# Mutating an antibody Fv against a Komagataeibacter MBG domain-containing protein

The starting antibody Fv covered a surface of strands and adjoining loops, rich in aromatic and aliphatic side chains, on an MBG domain-containing protein from Komagataeibacter. Every structure and binding outcome described here was computed rather than measured.

Target sequence: MTITAQNYILYRTTALTYQPASYTGIDGKTVTPAAVTTQAVGYVVGTQMLFSLTGITVPAGFAYALDADGKYPVGSIYTPPAAS

Starting Fv: VH: QVQLVQSGAEVKKPGASVKVSCKGSGYTSTNLLIHWVRQAPGQRLEWIGEIFVKYGSTKYNQKFKGRVTLTVDISASTAYMELSSLRSEDTAVYYCARSDLLLLPEMDIWGQGTLVTVSS VL: DVVMTQSPLSLPVTPGEPASISCRSSQSLEDSDNFEYLNWYLQKPGQSPQLLIYGVFLRGSGVPDRFSGSGSGTDFTLKISRVEAEDVGVYYCMQGLKSPPTFGQGTKVEIK

In silico complex, binder last:
């Protein structure tokens, strides 16, 4: 049995956002801005050399994927392959 | 390179106001939060409030609401904190800190601090 | 306000040895999107605070991998796997879920 560590990425499955405070607009009316997405779905938050995902606890709102070729550094966006 | 440079130390009497500036360098985006945090001698860090540069919209710690005003001058890349009706317990080092919401959405760049001393 | 309680408040360490700091919140820090708004900061002597960890376990930019965070709910831990002389200073946890954000008392780490 070959035991070889490979590169895995940890990426977001739920977005991280910031909600700006409401403010008074030019017309004197209250404006509630849209939330700002700070880390989108797919945002890679970390990389790790692992032998497998067996026994790894996956934090809620994240997922692991194999990235053997190191294509997805921290800060990049990973898009899982389409299910087919 | 991004740095935050704060205005110099202030000595104030009770009842006065102080306005601390926080000048950024290399500002290229308005998706920035500027936070203000203080530390009195021997005390915890205490969050005062934040301003979202894009809209000038603010969130305040309720403890300071009514005495603190946060503003930003985008053309000068400078944020300001004004604290009024000063008391001796407002003596502290005041920090500004920045979050770039599109890079690292936490207070990761801090100013050097501004000592405000309130004494009779 | 959410109260953040650190333990220990003073932590003398020997270089090369591990260190561990506990932080407990008076309320759960998990939001509806399962993100936990727990950060760790280091204030070295004479310096401004610097971010170490955000989101319980995510390292800030340029933070060495000897720093790791863990925990959930109300109990959180910062670990330094091998303390170095440059790691001295006061460590603060902070919660960012409930307004206002609040800090722990600080844990002073110093070399024995």
């Amino acid at each position: 049995m070959t035991i070889t560590a490979q590169n895995y990425i940890l990426y977001r499955t739920t977005a991280l956002t910031y909600q700006p405070a409401s403010y008074t607009g030019i017309d004197g009316k209250t404006v509630t801005p849209a939330a700002v997405t700070t880390q989108a779905v797919g945002y890679v938050v970390g990389t790790q050399m692992l032998f497998s995902l067996t026994g790894i606890t996956v934090p809620a709102g994240f997922a692991y994927a194999l990235d053997a070729d190191g294509k997805y550094p921290v800060g990049s966006i990973y898009t899982p392959p389409a299910a087919s | 390179q991004v740095q935050l440079v704060q205005s110099g130390a202030e000595v104030k009497k009770p009842g006065a106001s102080v306005k601390v500036s926080c000048k950024g360098s290399g500002y290229t985006s308005t998706n920035l939060l500027i936070h203000w945090v203080r530390q009195a001698p021997g005390q915890r860090l205490e969050w005062i409030g934040e301003i979202f540069v894009k809209y000038g919209s603010t969130k305040y710690n309720q403890k300071f609401k009514g005495r603190v005003t946060l503003t930003v001058d985008i053309s000068a890349s400078t944020a300001y904190m004004e604290l009024s009706s000063l008391r001796s317990e407002d003596t502290a080092v005041y920090y500004c800190a920045r979050s770039d919401l599109l890079l690292l959405p936490e207070m990761d760049i801090w100013g050097q601090g501004t000592l405000v001393t309130v004494s009779s | 306000d959410v109260v953040m309680t650190q333990s220990p408040l003073s932590l003398p360490v020997t270089p090369g040895e591990p260190a561990s700091i506990s932080c407990r919140s008076s309320q759960s820090l998990e939001d509806s999107d399962n993100f936990e708004y727990l950060n760790w900061y280091l204030q070295k002597p004479g310096q401004s605070p610097q971010l170490l960890i955000y989101g319980v376990f995510l390292r800030g930019s340029g933070v060495p991998d000897r720093f790791s965070g863990s925990g959930s709910g109300t109990d959180f831990t910062l670990k330094i796997s091998r303390v170095e002389a440059e790691d001295v200073g006061v460590y603060y946890c902070m919660q960012g879920l409930k307004s206002p954000p609040t800090f722990g008392q600080g844990t002073k780490v110093e070399i024995k």

Binder residues are marked HC (heavy chain) or LC (light chain), and unmarked residues belong to the target. Numbering is sequential along each chain.

Initially, the HC loops surrounded Y18 and reached P20, A21, Y23 and T38. The LC covered L10, R12, L16, V45 and the region around F62.

## 1. HC L102P and LC N34G/F35W/S99Y

This design, combining HC L102P with LC N34G/F35W/S99Y, greatly outperformed the starting Fv in silico and became the running best. In CDR-H3, where leucine had only grazed the target, HC P102 packed against T38 and made a backbone hydrogen bond to Y43. In CDR-L1, LC W35 lay against hydrophobic V45 and F62, whereas phenylalanine had met R12 and L16. LC G34 gave up packing on A60, and LC Y99 in CDR-L3 merely brushed Y18.

The pose shifted, costing LC Y54 its hydrogen bond to Q39, while LC D33 gained a salt bridge to R12 and a backbone hydrogen bond to G61. No single mutation could be credited.

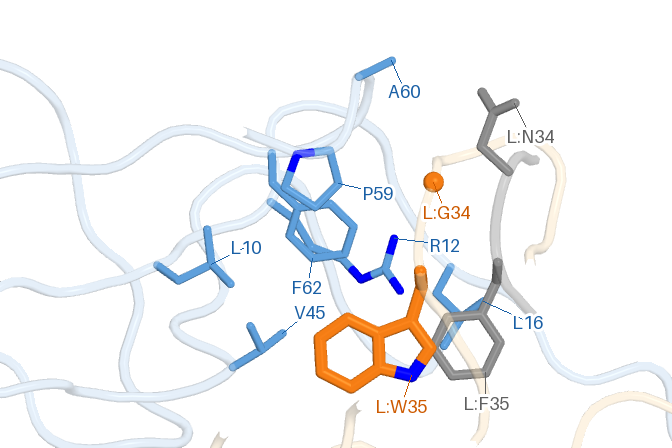
LC F35W/N34G near R12, V45, A60 and F62, with old side chains gray, new ones orange and target residues blue. The close-ups each come from a single predicted structure, whose polar contacts are dashed; the discussion ignores those that don't recur across predictions.

## 2. HC S57N and LC L58Y

Predicted binding was much weaker with HC S57N and LC L58Y than for the running best. In CDR-H2, HC N57 exchanged serine's packing against A21 and Y23 for a hydrogen bond to the A21 backbone. In CDR-L2, LC Y58 reached L10 but left V45. Either loss of packing may have mattered.

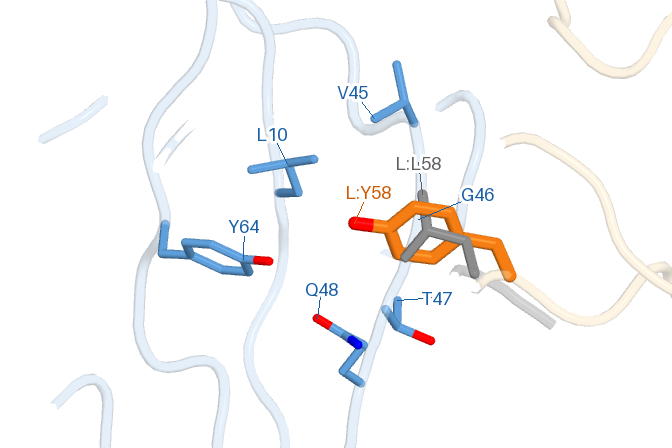
LC L58Y beside L10, V45, G46 and Q48.

## 3. HC S57A/L101F/P102N and LC G34Y

Together, HC S57A/L101F/P102N and LC G34Y were predicted to destabilize the complex markedly. HC F101 preserved leucine's contacts, but HC A57 lost Y23 and HC N102 lost T38. LC Y34 settled against A60 and G61, while neighbouring LC D33 lost its hold on R12, G61 and F62, possibly because replacing flexible glycine reshaped the loop.

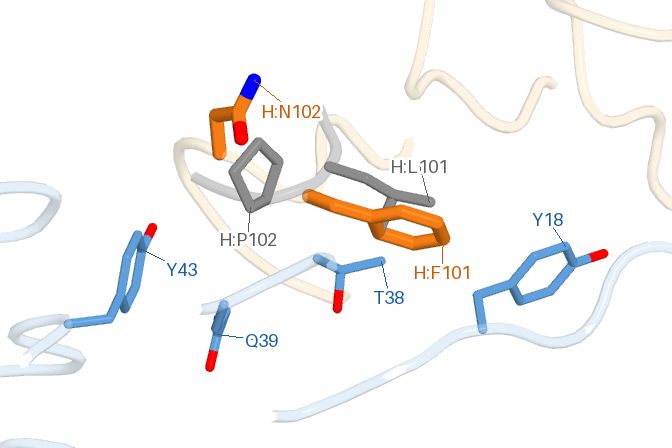
HC L101F/P102N with Y18, T38 and Y43.

## 4. HC F52Y/L103R

HC F52Y/L103R was predicted to stabilize the complex, and both mutations joined the running best. HC Y52 in CDR-H2 retained Y18 and P20 but released V36. HC R103 in CDR-H3 traded a backbone hydrogen bond to Y43 for packing against L16 and Y18. Arginine's long side chain can lie along an aromatic ring, a plausible benefit, although neither mutation was tested alone.

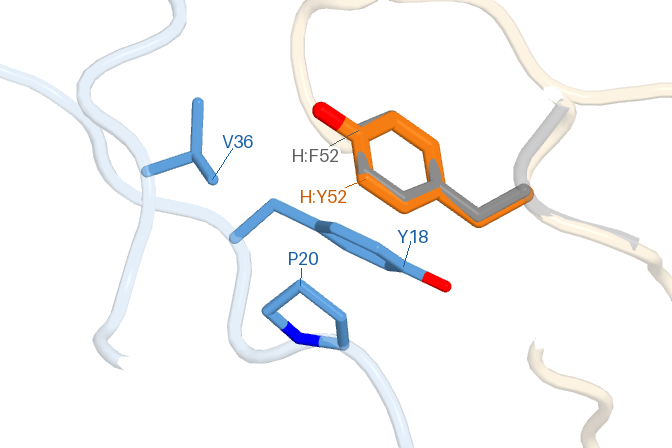
HC F52Y next to Y18, P20 and V36.

## 5. HC L33I and LC L58I

The design bearing HC L33I and LC L58I underperformed substantially in silico. HC I33 in CDR-H1 still met Y18, but LC I58 kept only V45, losing G46 and Q48. Hydrogen bonds from LC Y54 to the V45 backbone and from LC D33 to G61 also disappeared. Since leucine and isoleucine differ only in branching, shape apparently mattered beyond hydrophobicity.

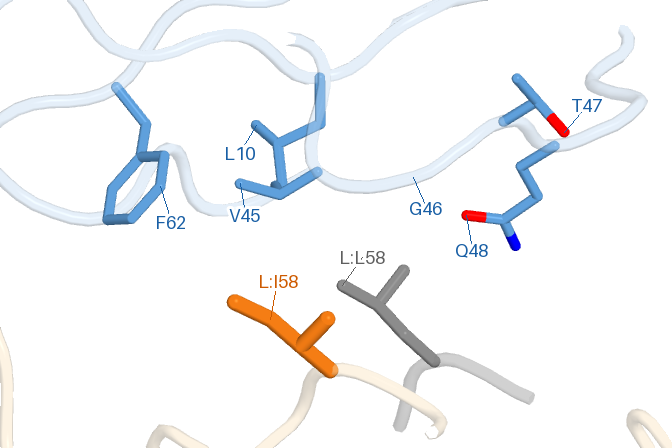
LC L58I alongside V45, G46 and Q48.

## 6. HC P102L and LC D33V

HC P102L with LC D33V made predicted binding far weaker. HC L102 only skimmed the strand where proline had contacted T38 and Q39. Uncharged LC V33 could not pair with R12, and it lost G61 and F62 too. The pose shifted and LC W35 left V45, suggesting that one or both replaced residues had helped orient the Fv.

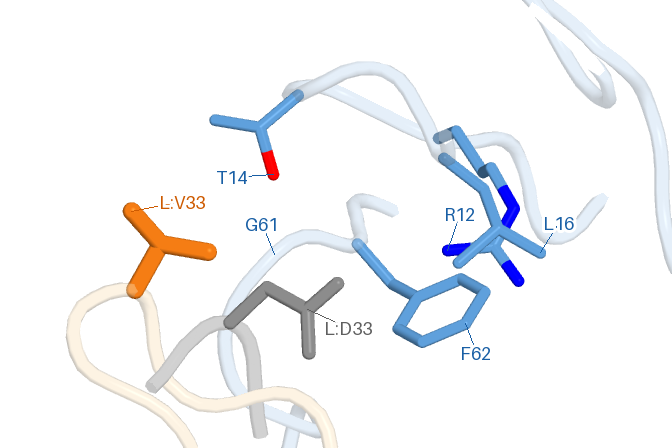
LC D33V near R12, T14, G61 and F62.

## 7. HC Y55I/R103I and LC Y54M/L58Q

A large destabilization was predicted for HC Y55I/R103I plus LC Y54M/L58Q. Lacking tyrosine's broad ring, HC I55 in CDR-H2 kept P33 but lost P20 and Y23. HC I103 swapped L16 and Y18 for a backbone hydrogen bond to Y43. Framework residue LC M54 lost the hydrogen bond to the V45 backbone; LC Q58 supplied one but relinquished G46 and Q48.

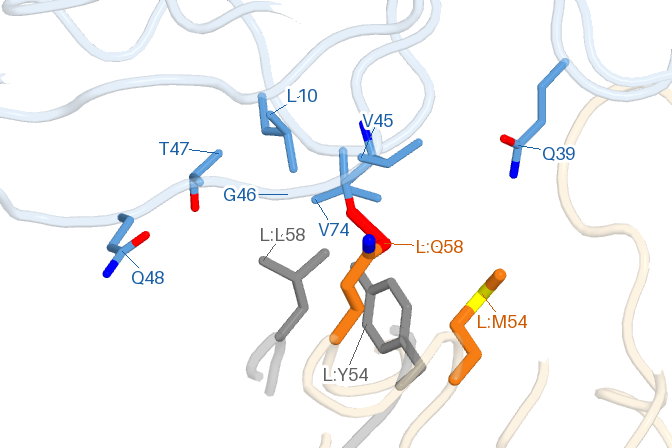
LC L58Q/Y54M with Q39, V45, G46 and Q48.

## 8. HC P102Y and LC F57H

With HC P102Y and LC F57H, the Fv underperformed the running best in silico. HC Y102 kept T38, lost Q39, and added V36 and a backbone hydrogen bond to Y43. In CDR-L2, phenylalanine had rested on L10 and Q48, whereas the smaller, more polar LC H57 made only glancing contact, which may explain the decline.

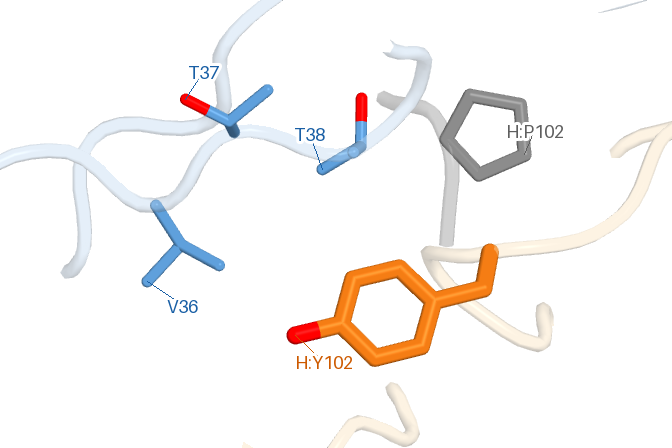
HC P102Y near V36, T37 and T38, with the previous binder superimposed on the new pose.

## 9. HC L101F/P102A

Predicted binding was essentially unchanged by HC L101F/P102A, so the running best was retained. HC F101 contacted Y18 and T38 as leucine had. HC A102 lost proline's packing against T38 and Q39, while HC Y52 gained V36. The proline contacts thus seemed either dispensable or compensated for.

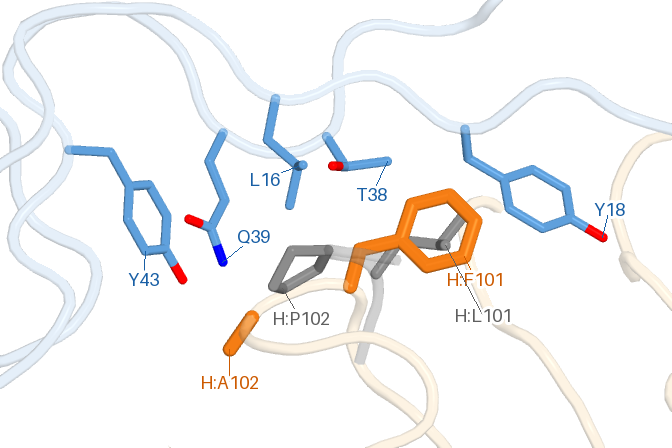
HC L101F/P102A beside Y18, T38, Q39 and Y43.

## 10. HC S57R/K59F

HC S57R/K59F was predicted to destabilize the complex severely. No reliable pose emerged, leaving the new contacts unknown. Previously, HC S57 had fitted against A21 and Y23, while HC K59 had contacted Y18 and A21 and hydrogen-bonded to the Q19 backbone. Arginine needs far more room than serine, and phenylalanine's side chain cannot donate that bond.

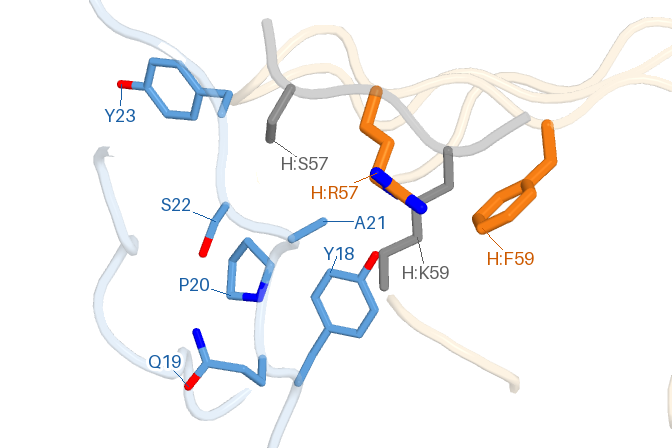
HC S57R/K59F with Y18, Q19, A21 and Y23.

## 11. HC E50L and LC D33T/F57L/L58H

Combining HC E50L with LC D33T/F57L/L58H gave much weaker predicted binding. This Fv could not be placed with confidence either. The mutations removed the carboxylates that had engaged Y18 and R12 and altered the CDR-L2 pair that had covered L10, V45 and Q48. Their separate effects remained unresolved.

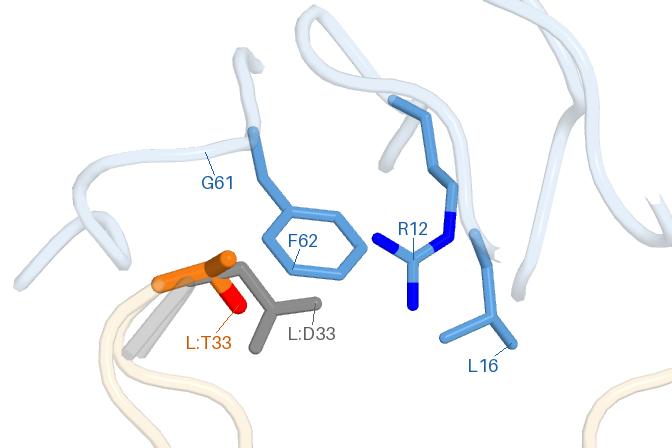
LC D33T near R12, G61 and F62, with the variant superimposed on the earlier pose.

## 12. HC S57M/T58M/L101T and LC Y54M

In silico, HC S57M/T58M/L101T with LC Y54M underperformed by a wide margin. HC M57 exchanged Y23 for P20, HC M58 made no lasting contact, and LC M54 again lacked the V45 hydrogen bond. The shorter HC T101 kept T38 but lost Y18. HC L33, HC E50 and HC K59 also lost interactions with Y18, suggesting that the site around this ring had loosened.

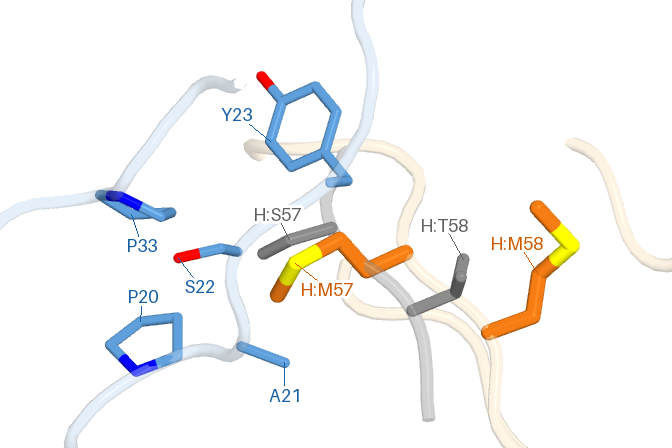
HC S57M/T58M alongside P20, A21 and Y23.

## 13. HC Y52F/L101W/P102L and LC W35L

Predicted binding was weaker after HC Y52F/L101W/P102L and LC W35L. HC F52 regained V36, and HC W101 kept Y18 and T38. HC W101 and HC L102 made backbone hydrogen bonds to Y43, although proline's packing vanished. The smaller LC L35 held F62 without spanning to V45, and LC D33 lost G61 and F62, so a looser CDR-L1 may have contributed.

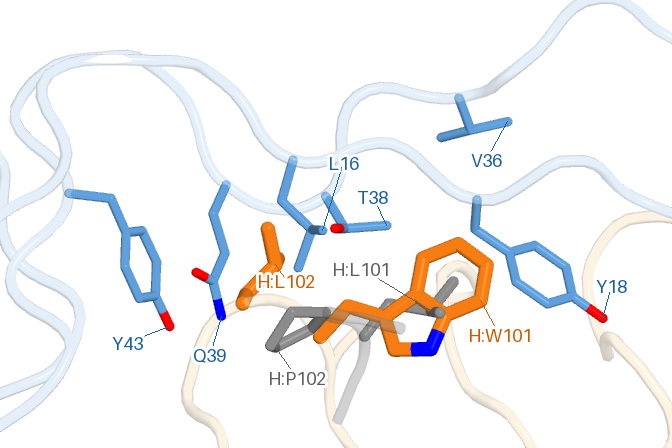
HC L101W/P102L next to Y18, T38 and Y43.

## 14. HC K59E/L101K/R103W and LC G34E

HC K59E/L101K/R103W and LC G34E were predicted to leave the complex far less stable. HC E59 retained only A21, consistent with a carboxylate being unable to donate lysine's hydrogen bond. Charged HC K101 withdrew from Y18 and T38, which HC W103 contacted while giving up L16. LC E34, like glycine, hardly met the target, but LC D33 lost G61 and F62.

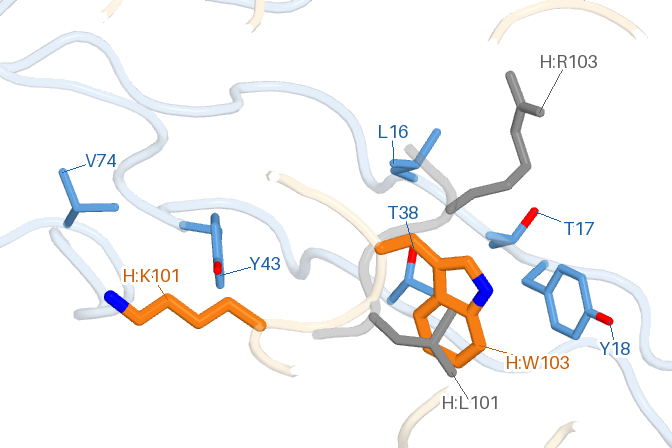
HC R103W/L101K with L16, Y18, T38 and Y43.

## 15. HC Y52M/S57V/K59F/P102T

The HC Y52M/S57V/K59F/P102T design greatly underperformed the running best in silico. HC V57 preserved serine's contacts, but HC M52 lost Y18, HC F59 had no stable partner, and HC T102 only brushed the surface. HC L33 and HC E50 also lost their interactions with Y18, again implicating the site around that tyrosine.

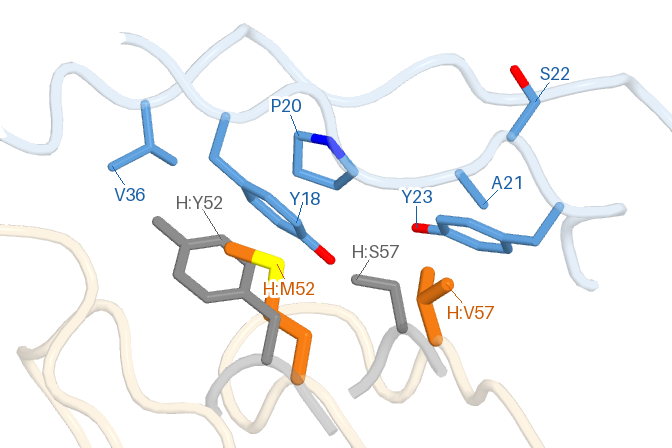
HC S57V/Y52M near Y18, P20, A21 and Y23.

## Final design and predicted preferences

Design 4 was the best overall, with far stronger predicted binding than the starting Fv and a confidently modelled interface. It carried HC F52Y/L102P/L103R and LC N34G/F35W/S99Y.

Final Fv: VH: QVQLVQSGAEVKKPGASVKVSCKGSGYTSTNLLIHWVRQAPGQRLEWIGEIYVKYGSTKYNQKFKGRVTLTVDISASTAYMELSSLRSEDTAVYYCARSDLPRLPEMDIWGQGTLVTVSS VL: DVVMTQSPLSLPVTPGEPASISCRSSQSLEDSDGWEYLNWYLQKPGQSPQLLIYGVFLRGSGVPDRFSGSGSGTDFTLKISRVEAEDVGVYYCMQGLKYPPTFGQGTKVEIK

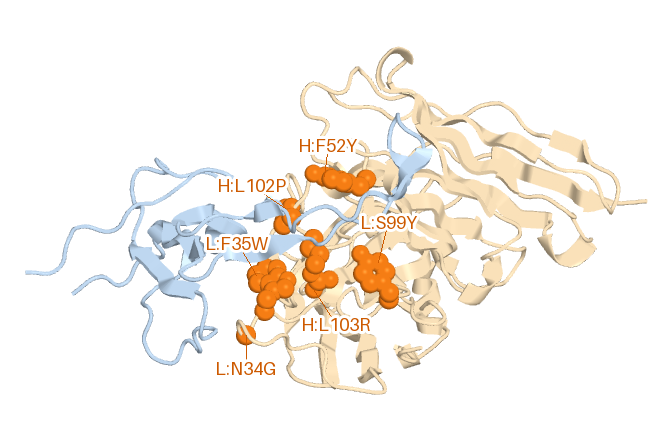
The whole final complex, with the target pale blue, the binder pale orange and side chains that differ from the start as orange spheres.

The predictions favored enclosing Y18 with aliphatic HC L33 and HC L101, aromatic HC Y52, and the long side chains of HC K59 and HC R103, with HC E50 supplying a hydrogen bond. Nearby, aromatic HC Y55 and small HC S57 suited the loop around P20 and A21.

On the other side, the predictions favored acidic LC D33 opposite R12, flexible LC G34, and a large ring at LC W35 spanning V45 and F62. Hydrophobic LC F57 and LC L58 covered L10, V45 and Q48, while LC Y54 hydrogen-bonded to the V45 backbone.

HC L101F/P102A was tolerated. The changes to avoid were those that stripped contacts from Y18, detached LC D33 or reshaped the CDR-L2 pair. Because mutations always came in groups, these position-level preferences remained inferences.